# Tuning a nanobody interface against acylphosphatase

The target, an acylphosphatase from Rhodocyclales: MPDHSKPATSLVLRVRGKVQGVGYRAAAQAEALRLGLQGWVRNRADGSVEALVAGSEEAVERFVEWSRSGPPAAKVAEVACSPAAEEAPAGPFGVRPTY

The starting nanobody: QVQLVESGGGLVQAGGSLRLSCAASGRTSGLHVMGWYRQAPGKQRELVAAIFGRSVTFYGDFVKGRFTISRGNAKNTVYLQMNSLSVEDTAVYYCAAAEVMITAGDGNVTFLNAYWGQGTQVTVSS

The predicted pose of the binder on its target:
Amino acid sequence: MPDHSKPATSLVLRVRGKVQGVGYRAAAQAEALRLGLQGWVRNRADGSVEALVAGSEEAVERFVEWSRSGPPAAKVAEVACSPAAEEAPAGPFGVRPTY
Amino acid sequence: QVQLVESGGGLVQAGGSLRLSCAASGRTSGLHVMGWYRQAPGKQRELVAAIFGRSVTFYGDFVKGRFTISRGNAKNTVYLQMNSLSVEDTAVYYCAAAEVMITAGDGNVTFLNAYWGQGTQVTVSS
Repeated sequence: MPDHSKPATSLVLRVRGKVQGVGYRAAAQAEALRLGLQGWVRNRADGSVEALVAGSEEAVERFVEWSRSGPPAAKVAEVACSPAAEEAPAGPFGVRPTY
Repeated sequence: QVQLVESGGGLVQAGGSLRLSCAASGRTSGLHVMGWYRQAPGKQRELVAAIFGRSVTFYGDFVKGRFTISRGNAKNTVYLQMNSLSVEDTAVYYCAAAEVMITAGDGNVTFLNAYWGQGTQVTVSS
């Protein structure tokens, strides 16, 4: 039986800059899956990318570090990190419709 | 209400070390980011280090690996280990805490609607 499980770490990122139309969501999904994270990523109508990520502290930290650069075509100006208001959905990290 | 109390400042010789501590009291459950800013006379307040949660860290460019921020087990205390201090590190060091942090492309970090401590003096003598 598992007896040393850490509580899941979760947070919401809001990524601003030249971050839509540059492959950011696909890259974020690939990175999250590589890190074993649950959650989702989506475009926002204001031009930003929003993601909810949940997993081990180490995996979340690595994702936040990655998000500051994103894919090669992205020009990330800022990343806002805030607490998650909702639980990550079950299943693999997904891409959601623009919100 | 949140209050932040800094400790650990003082006088130290160049090359020496200090460890700053900051304890938050009151409504602390929303303090997802904590960190340290400093202000030397005649200069603007600048980021020293920030930590979101327990592991996502940011440092001002001048730190150059000399300082380490960490968070206590209860998440309401933050520490700054300062090594290899030089005269240029002389400043008042302020603890800050907030629910949200914003990291810019230049590495700068802003604490949204931050609480601030009263500051602790660090003086480095040559």

The site spanned a target helix (E57 to R68), two strands (T9 to L11 and V76 to S82) and the loop residue P83. The binder's CDR3 paired backbone to backbone with the longer strand, CDR2 lay mainly against the helix, and CDR1 reached target P83. Numbering is sequential along each chain and follows no antibody scheme.

All structures and effects here are predictions from a structural model, plausible but untested. Each round changed the binder and was compared with the baseline, the best design up to that point.

## 1. Positions 32, 52 and 101

The changes were H to S at position 32, F to T at position 52 and M to S at position 101. H32 had rested on target P83, F52 on target L11 and C81, and M101 on C81, with which it also shared a backbone hydrogen bond.

The set was predicted to destabilize the complex severely and was dropped. The binder could no longer be placed reliably. Smaller side chains probably removed too much packing, though no single change could be blamed.

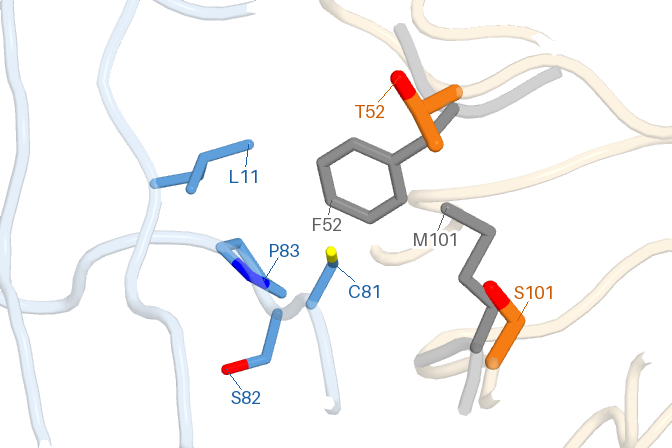
M to S at position 101 and F to T at position 52, overlaid on the earlier pose near target L11 and C81, with old side chains gray, new ones orange and target residues blue. Here and below, any dashes link polar atoms that lie close in one sampled model; the description keeps to bonds found in a majority of the models.

## 2. Position 56

V to L at position 56 lengthened a side chain that lay against target E61 and V64.

A large stabilization was predicted, and this became the baseline. L56 packed against target V64 and E65, while binder K75 reached target E57. Leucine's extra reach likely suited the helix surface, where even glutamates offer nonpolar stems.

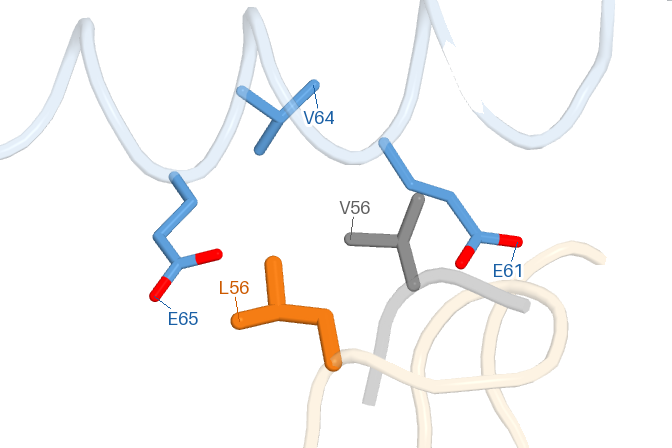
V to L at position 56, beside target E61, V64 and E65.

## 3. Position 58

F to R at position 58 replaced a ring resting on target R68.

The change was predicted to stabilize the complex and was kept. R58 sat near the like charge of target R68, which does not explain a gain. Shifts elsewhere may have contributed: binder F52 reached target S82, although binder R54 and S55 lost backbone hydrogen bonds to target E61.

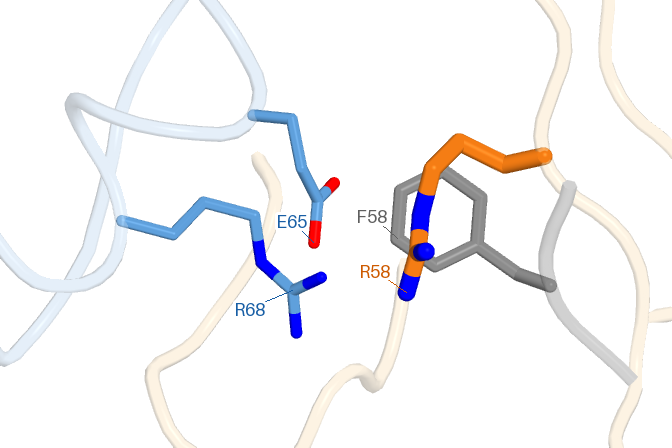
F to R at position 58, with target E65 and R68.

## 4. Position 100

V to S at position 100 altered a residue that only grazed target A80, C81 and S82.

The complex was predicted to be much less stable, so valine stayed. S100 hydrogen-bonded to target S82 and the C81 backbone, but binder F52, S55 and L56 each lost some packing. The new bonds may not have repaid the cost of taking a hydroxyl out of water.

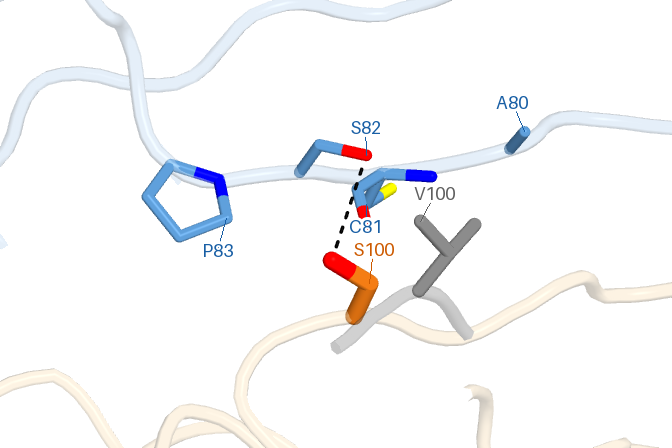
V to S at position 100, along target A80 to P83.

## 5. Positions 32, 58 and 100

This round combined H to F at position 32, R to W at position 58 and V to Y at position 100. The old residues lay, respectively, on target P83, near R68 and loosely along A80 to S82.

Strong destabilization was predicted, and the baseline stood. F32 added target L11 and Y100 packed more fully, but W58 only brushed target R68 and binder F52 lost target C81 and S82. The bulky rings may have displaced existing packing.

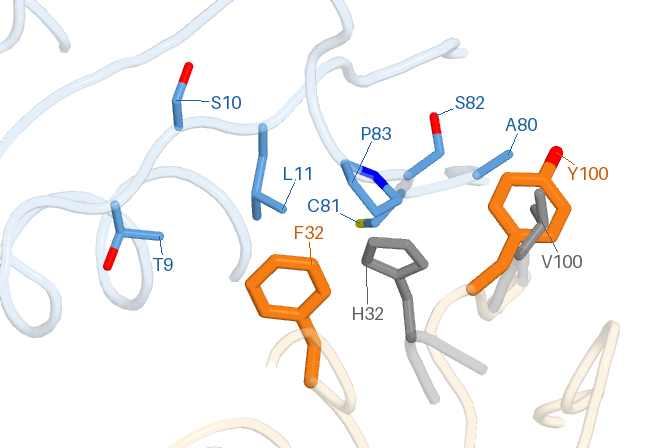
V to Y at position 100 and H to F at position 32, near target L11 and A80 to P83.

## 6. Positions 54, 58 and 102

R to N at position 54 came with R to Y at position 58 and I to M at position 102. R54 had formed a salt bridge with target E57, R58 had neighbored target R68, and I102 had covered target E78 and A80.

Together they were predicted to destabilize the complex greatly and were discarded. N54 and Y58 made no lasting contact, while M102 kept the same partners. Losing the salt bridge was a plausible cause, though it was not isolated.

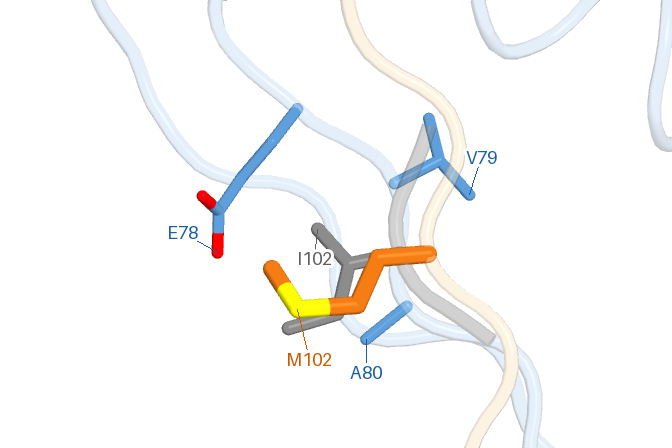
I to M at position 102, over target E78 to A80.

## 7. Position 99

E to L at position 99 removed a charge from a residue leaning on target P83.

Predicted stability was essentially unchanged, and glutamate stayed. L99 met the same proline, suggesting that this contact did not depend on charge.

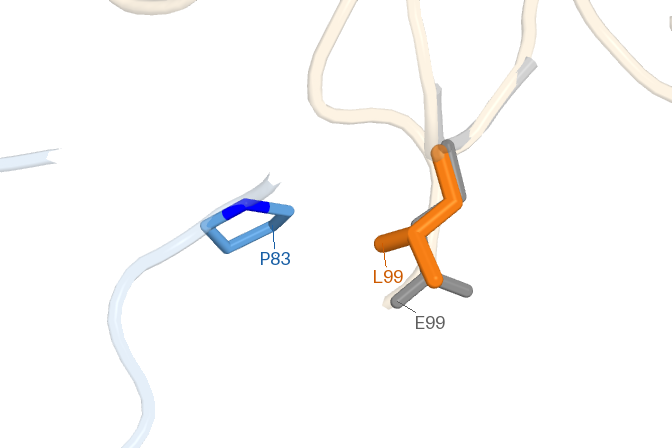
E to L at position 99, beside target P83.

## 8. Position 55

S to G at position 55 removed a side chain from a residue packed against target E57.

This was predicted to destabilize the complex and was not kept. G55 only skimmed target E57 and E61. Glycine probably gave up contact while making the loop more flexible.

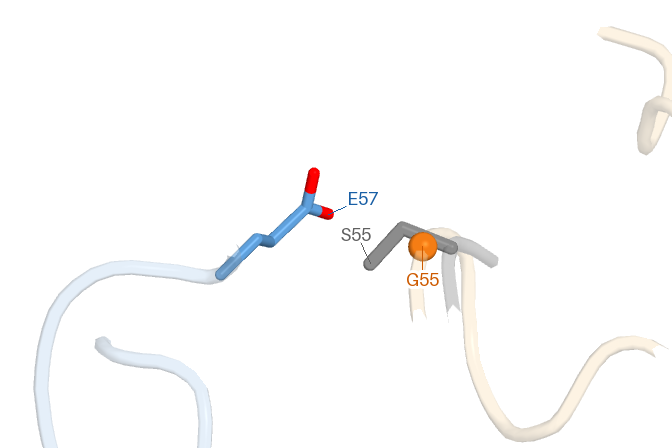
S to G at position 55, near target E57.

## 9. Positions 52, 56 and 99

The changes were F to I at position 52, L to I at position 56 and E to D at position 99. In the baseline, F52 touched target L11, C81 and S82, L56 touched target E61 and V64, and E99 touched target P83.

A large predicted loss of stability left the baseline in place. I52 and D99 made only faint contact, whereas I56 spread across target T9, L11, E57, V60 and E61. That wider footprint apparently could not offset looser packing elsewhere.

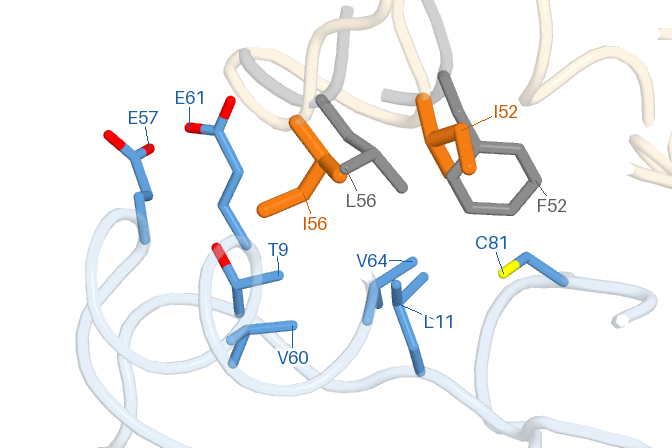
L to I at position 56 and F to I at position 52, among target L11, E61, V64 and C81.

## 10. Positions 56, 103 and 105

L to I at position 56 was joined by T to W at position 103 and G to R at position 105. L56 had rested on target E61 and V64, and T103 on target R68. The T103 and G105 backbones had paired with target V79 and A77, respectively.

The combination was predicted to destabilize the complex sharply and was dropped. The pairing survived, I56 kept its partners, W103 added target V64, and R105 bonded to the target V76 backbone. These contacts did not account for the loss.

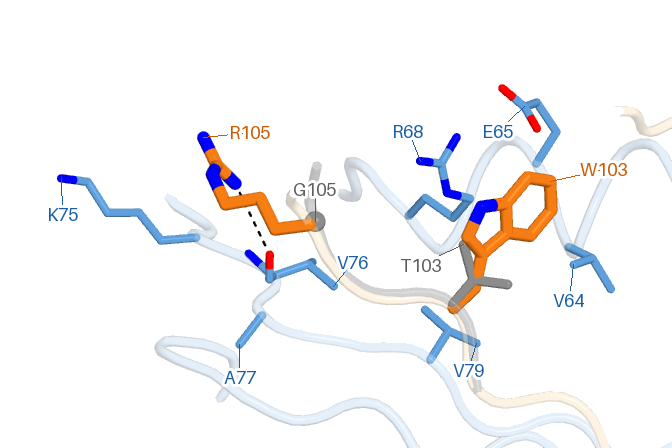
T to W at position 103 and G to R at position 105, near target V64, R68, V76 and A77.

## 11. Positions 103, 105 and 106

This round made T to I at position 103, G to A at position 105 and D to G at position 106. T103 and G105 had paired with the target strand, T103 also touching target R68, while D106 had no consistent partner.

The trio was predicted to stabilize the complex and entered the baseline. I103 preserved threonine's contacts, A105 added packing against target A77, and G106 grazed target R68. Binder R58 also gained a salt bridge with target E65. Modest nonpolar groups may suit this strand edge, but the credit could not be divided.

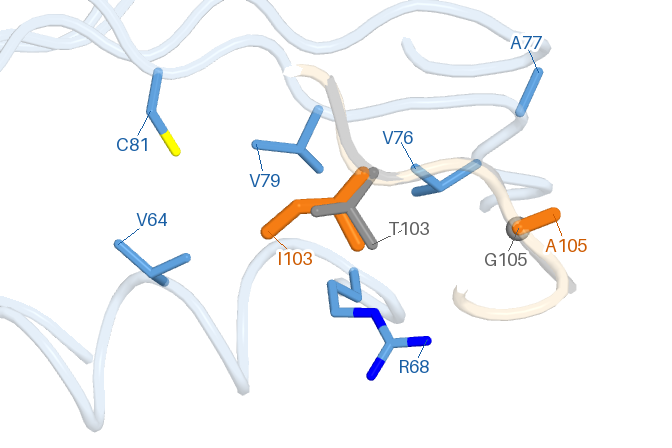
T to I at position 103 and G to A at position 105, near target R68, A77 and V79.

## 12. Position 32

H to R at position 32 replaced the ring lying on target P83.

Destabilization was predicted, so the baseline kept histidine. R32 still touched only that proline, perhaps leaving its charged tip without a useful partner.

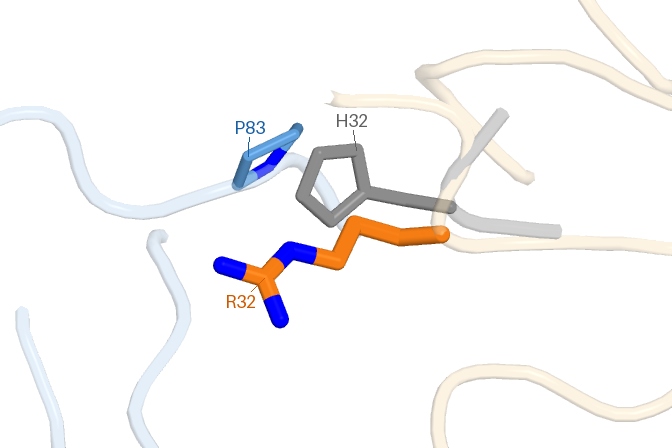
H to R at position 32, beside target P83.

## 13. Positions 58, 100 and 102

R to F at position 58 accompanied V to S at position 100 and I to T at position 102. R58 had bridged to target E65 near R68, V100 had touched target S82, and I102 had covered target E78 and A80.

Predicted stability hardly moved, and the baseline stood. F58 lay on target R68, S100 hydrogen-bonded to target S82, and T102 lost target A80. CDR2 gained contacts with target E61 as binder F52 left target C81 and S82, so gains and losses may have cancelled.

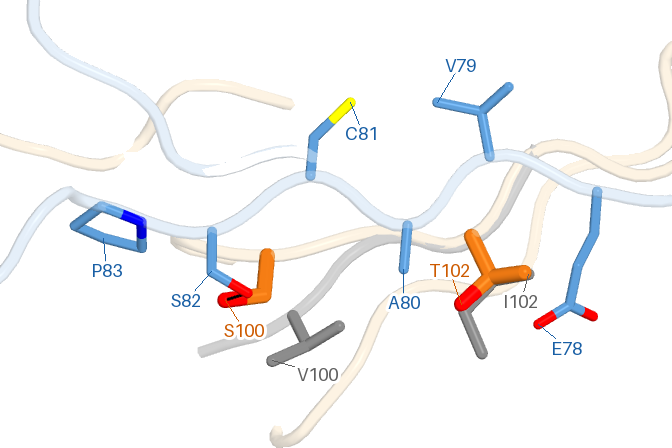
I to T at position 102 and V to S at position 100, along target E78 to P83.

## 14. Position 100

V to S at position 100 was made alone, this time with valine packed against target S82.

It was predicted to destabilize the complex and was set aside. S100 hydrogen-bonded to target S82, but binder F52 lost target P83 and binder S55 lost target E57. As in round 4, added hydrogen bonding seemed not to cover lost packing.

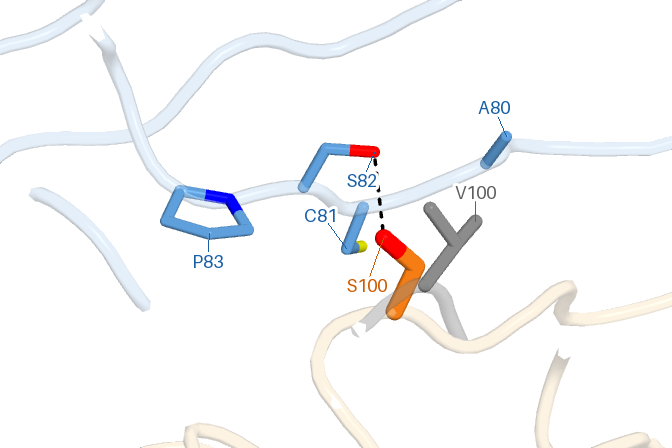
V to S at position 100, beside target C81 and S82.

## 15. Positions 32, 58 and 100

The changes were H to R at position 32, R to F at position 58 and V to S at position 100. The old residues had engaged target P83, E65 and S82, respectively.

Together they were predicted to stabilize the complex, giving a new baseline. R32 now hydrogen-bonded to target T9 and the S10 backbone, F58 rested on target R68, and S100 on target S82. Binder F52, R54 and S55 gained contacts with target E61.

The changes at positions 32 and 100 had each been unfavorable alone, and the third reversed round 3. A shifted pose probably let them work together, bringing arginine within reach of partners it lacked in round 12.

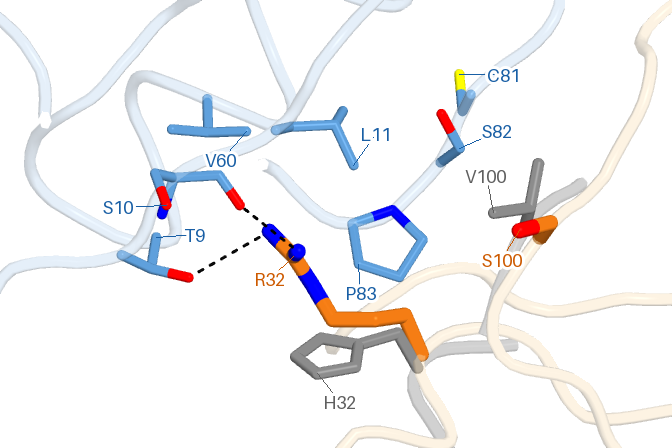
H to R at position 32 and V to S at position 100, near target T9, S10 and S82, with the old binder overlaid on the new pose.

## 16. Position 104

A to T at position 104 enlarged a residue in light contact with target A77 and E78.

The predicted effect was neutral, and alanine stayed. T104 touched the same residues just as lightly, so its extra atoms likely found little to engage.

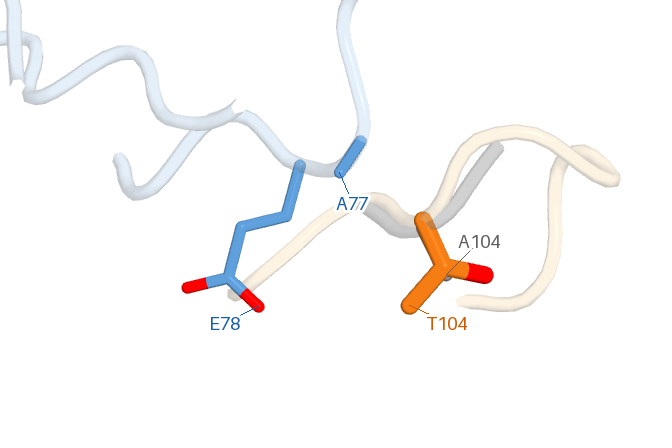
A to T at position 104, near target A77 and E78.

## 17. Positions 32, 52 and 55

R to S at position 32 came with F to S at position 52 and S to T at position 55. R32 had bonded to target T9 and S10, F52 had lain on target L11 and E61, and S55 had hydrogen-bonded to E61.

The complex was predicted to lose stability, and none was kept. S32 lost steady contact and S52 only brushed target E61, while T55 retained a hydrogen bond to it. The serines were probably too short to replace arginine and the ring.

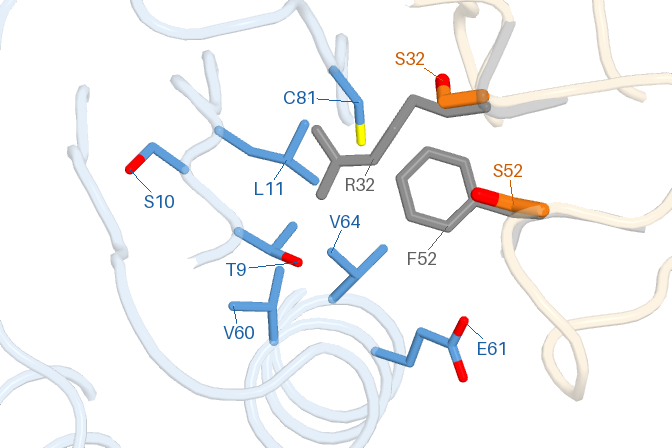
F to S at position 52 and R to S at position 32, near target T9, S10, L11 and E61.

## 18. Positions 32, 55 and 56

This round combined R to S at position 32, S to D at position 55 and L to T at position 56. R32 had held target T9 and S10, S55 target E61, and L56 target V64 and E65.

The set was predicted to destabilize the complex and was dropped. S32 again lacked a partner. D55 formed a salt bridge with target R62 but sat near the negative E61, and T56 hydrogen-bonded to both while losing target V64. Repulsion and lost contacts may have outweighed the new bonds.

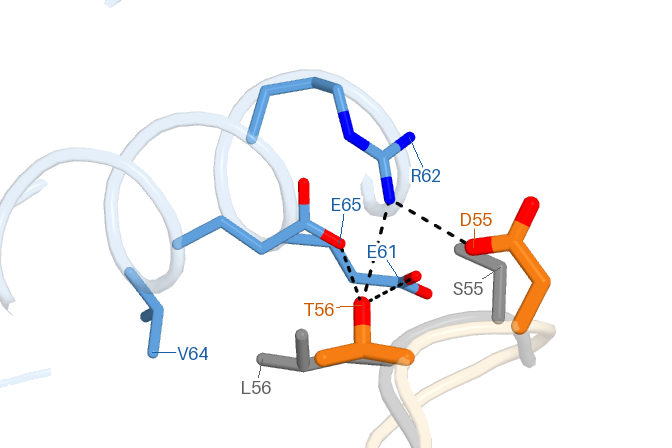
L to T at position 56 and S to D at position 55, against target E61, R62, V64 and E65.

## 19. Position 105

A to S at position 105 added a hydroxyl to a residue that packed and paired with target A77.

No appreciable change in stability was predicted, so alanine remained. S105 kept the same interactions, suggesting that either small side chain fitted.

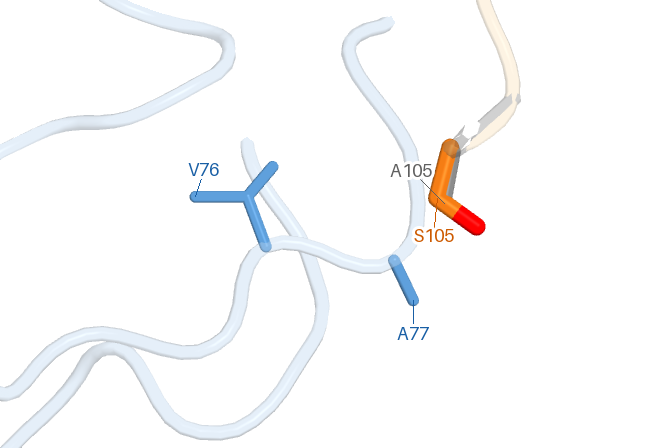
A to S at position 105, beside target V76 and A77.

## What the target wants from a binder

The best design came from round 15: QVQLVESGGGLVQAGGSLRLSCAASGRTSGLRVMGWYRQAPGKQRELVAAIFGRSLTFYGDFVKGRFTISRGNAKNTVYLQMNSLSVEDTAVYYCAAAESMIIAAGGNVTFLNAYWGQGTQVTVSS

It differed from the start by H to R at position 32, V to L at position 56, V to S at position 100, T to I at position 103, G to A at position 105 and D to G at position 106. Its complex was predicted to be far more stable, with a confidently modelled interface.

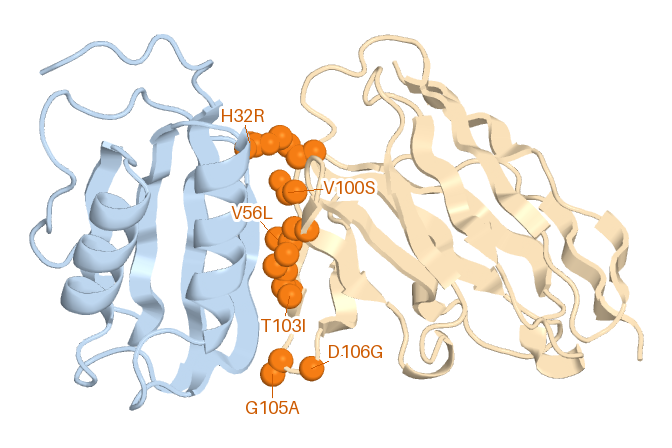
The whole final complex, with the target pale blue, the binder pale orange and side chains that differ from the start as orange spheres.

The predictions favored a CDR3 whose backbone at positions 101, 103 and 105 paired with target C81, V79 and A77. Nonpolar M101, I102 and I103 lined that stretch, with a small residue at position 105. Binder positions 99 and 104 tolerated the single changes tried.

In CDR2, the clearest preference was for leucine at position 56, against target V64. The predictions also favored serine over glycine at position 55, and every variant lacking the F52 ring over target L11 fared worse, though always alongside other changes. Binder R32, F58 and S100 were favored as a set, reaching target T9 and S10, R68 and S82, respectively.

The predictions disfavored shrinking several packing residues at once, adding several bulky ones together, and placing serine at position 100 on its own. Extra hydrogen bonds or a wider footprint did not reliably improve predicted stability, so each change is best judged alongside what its neighbors lose.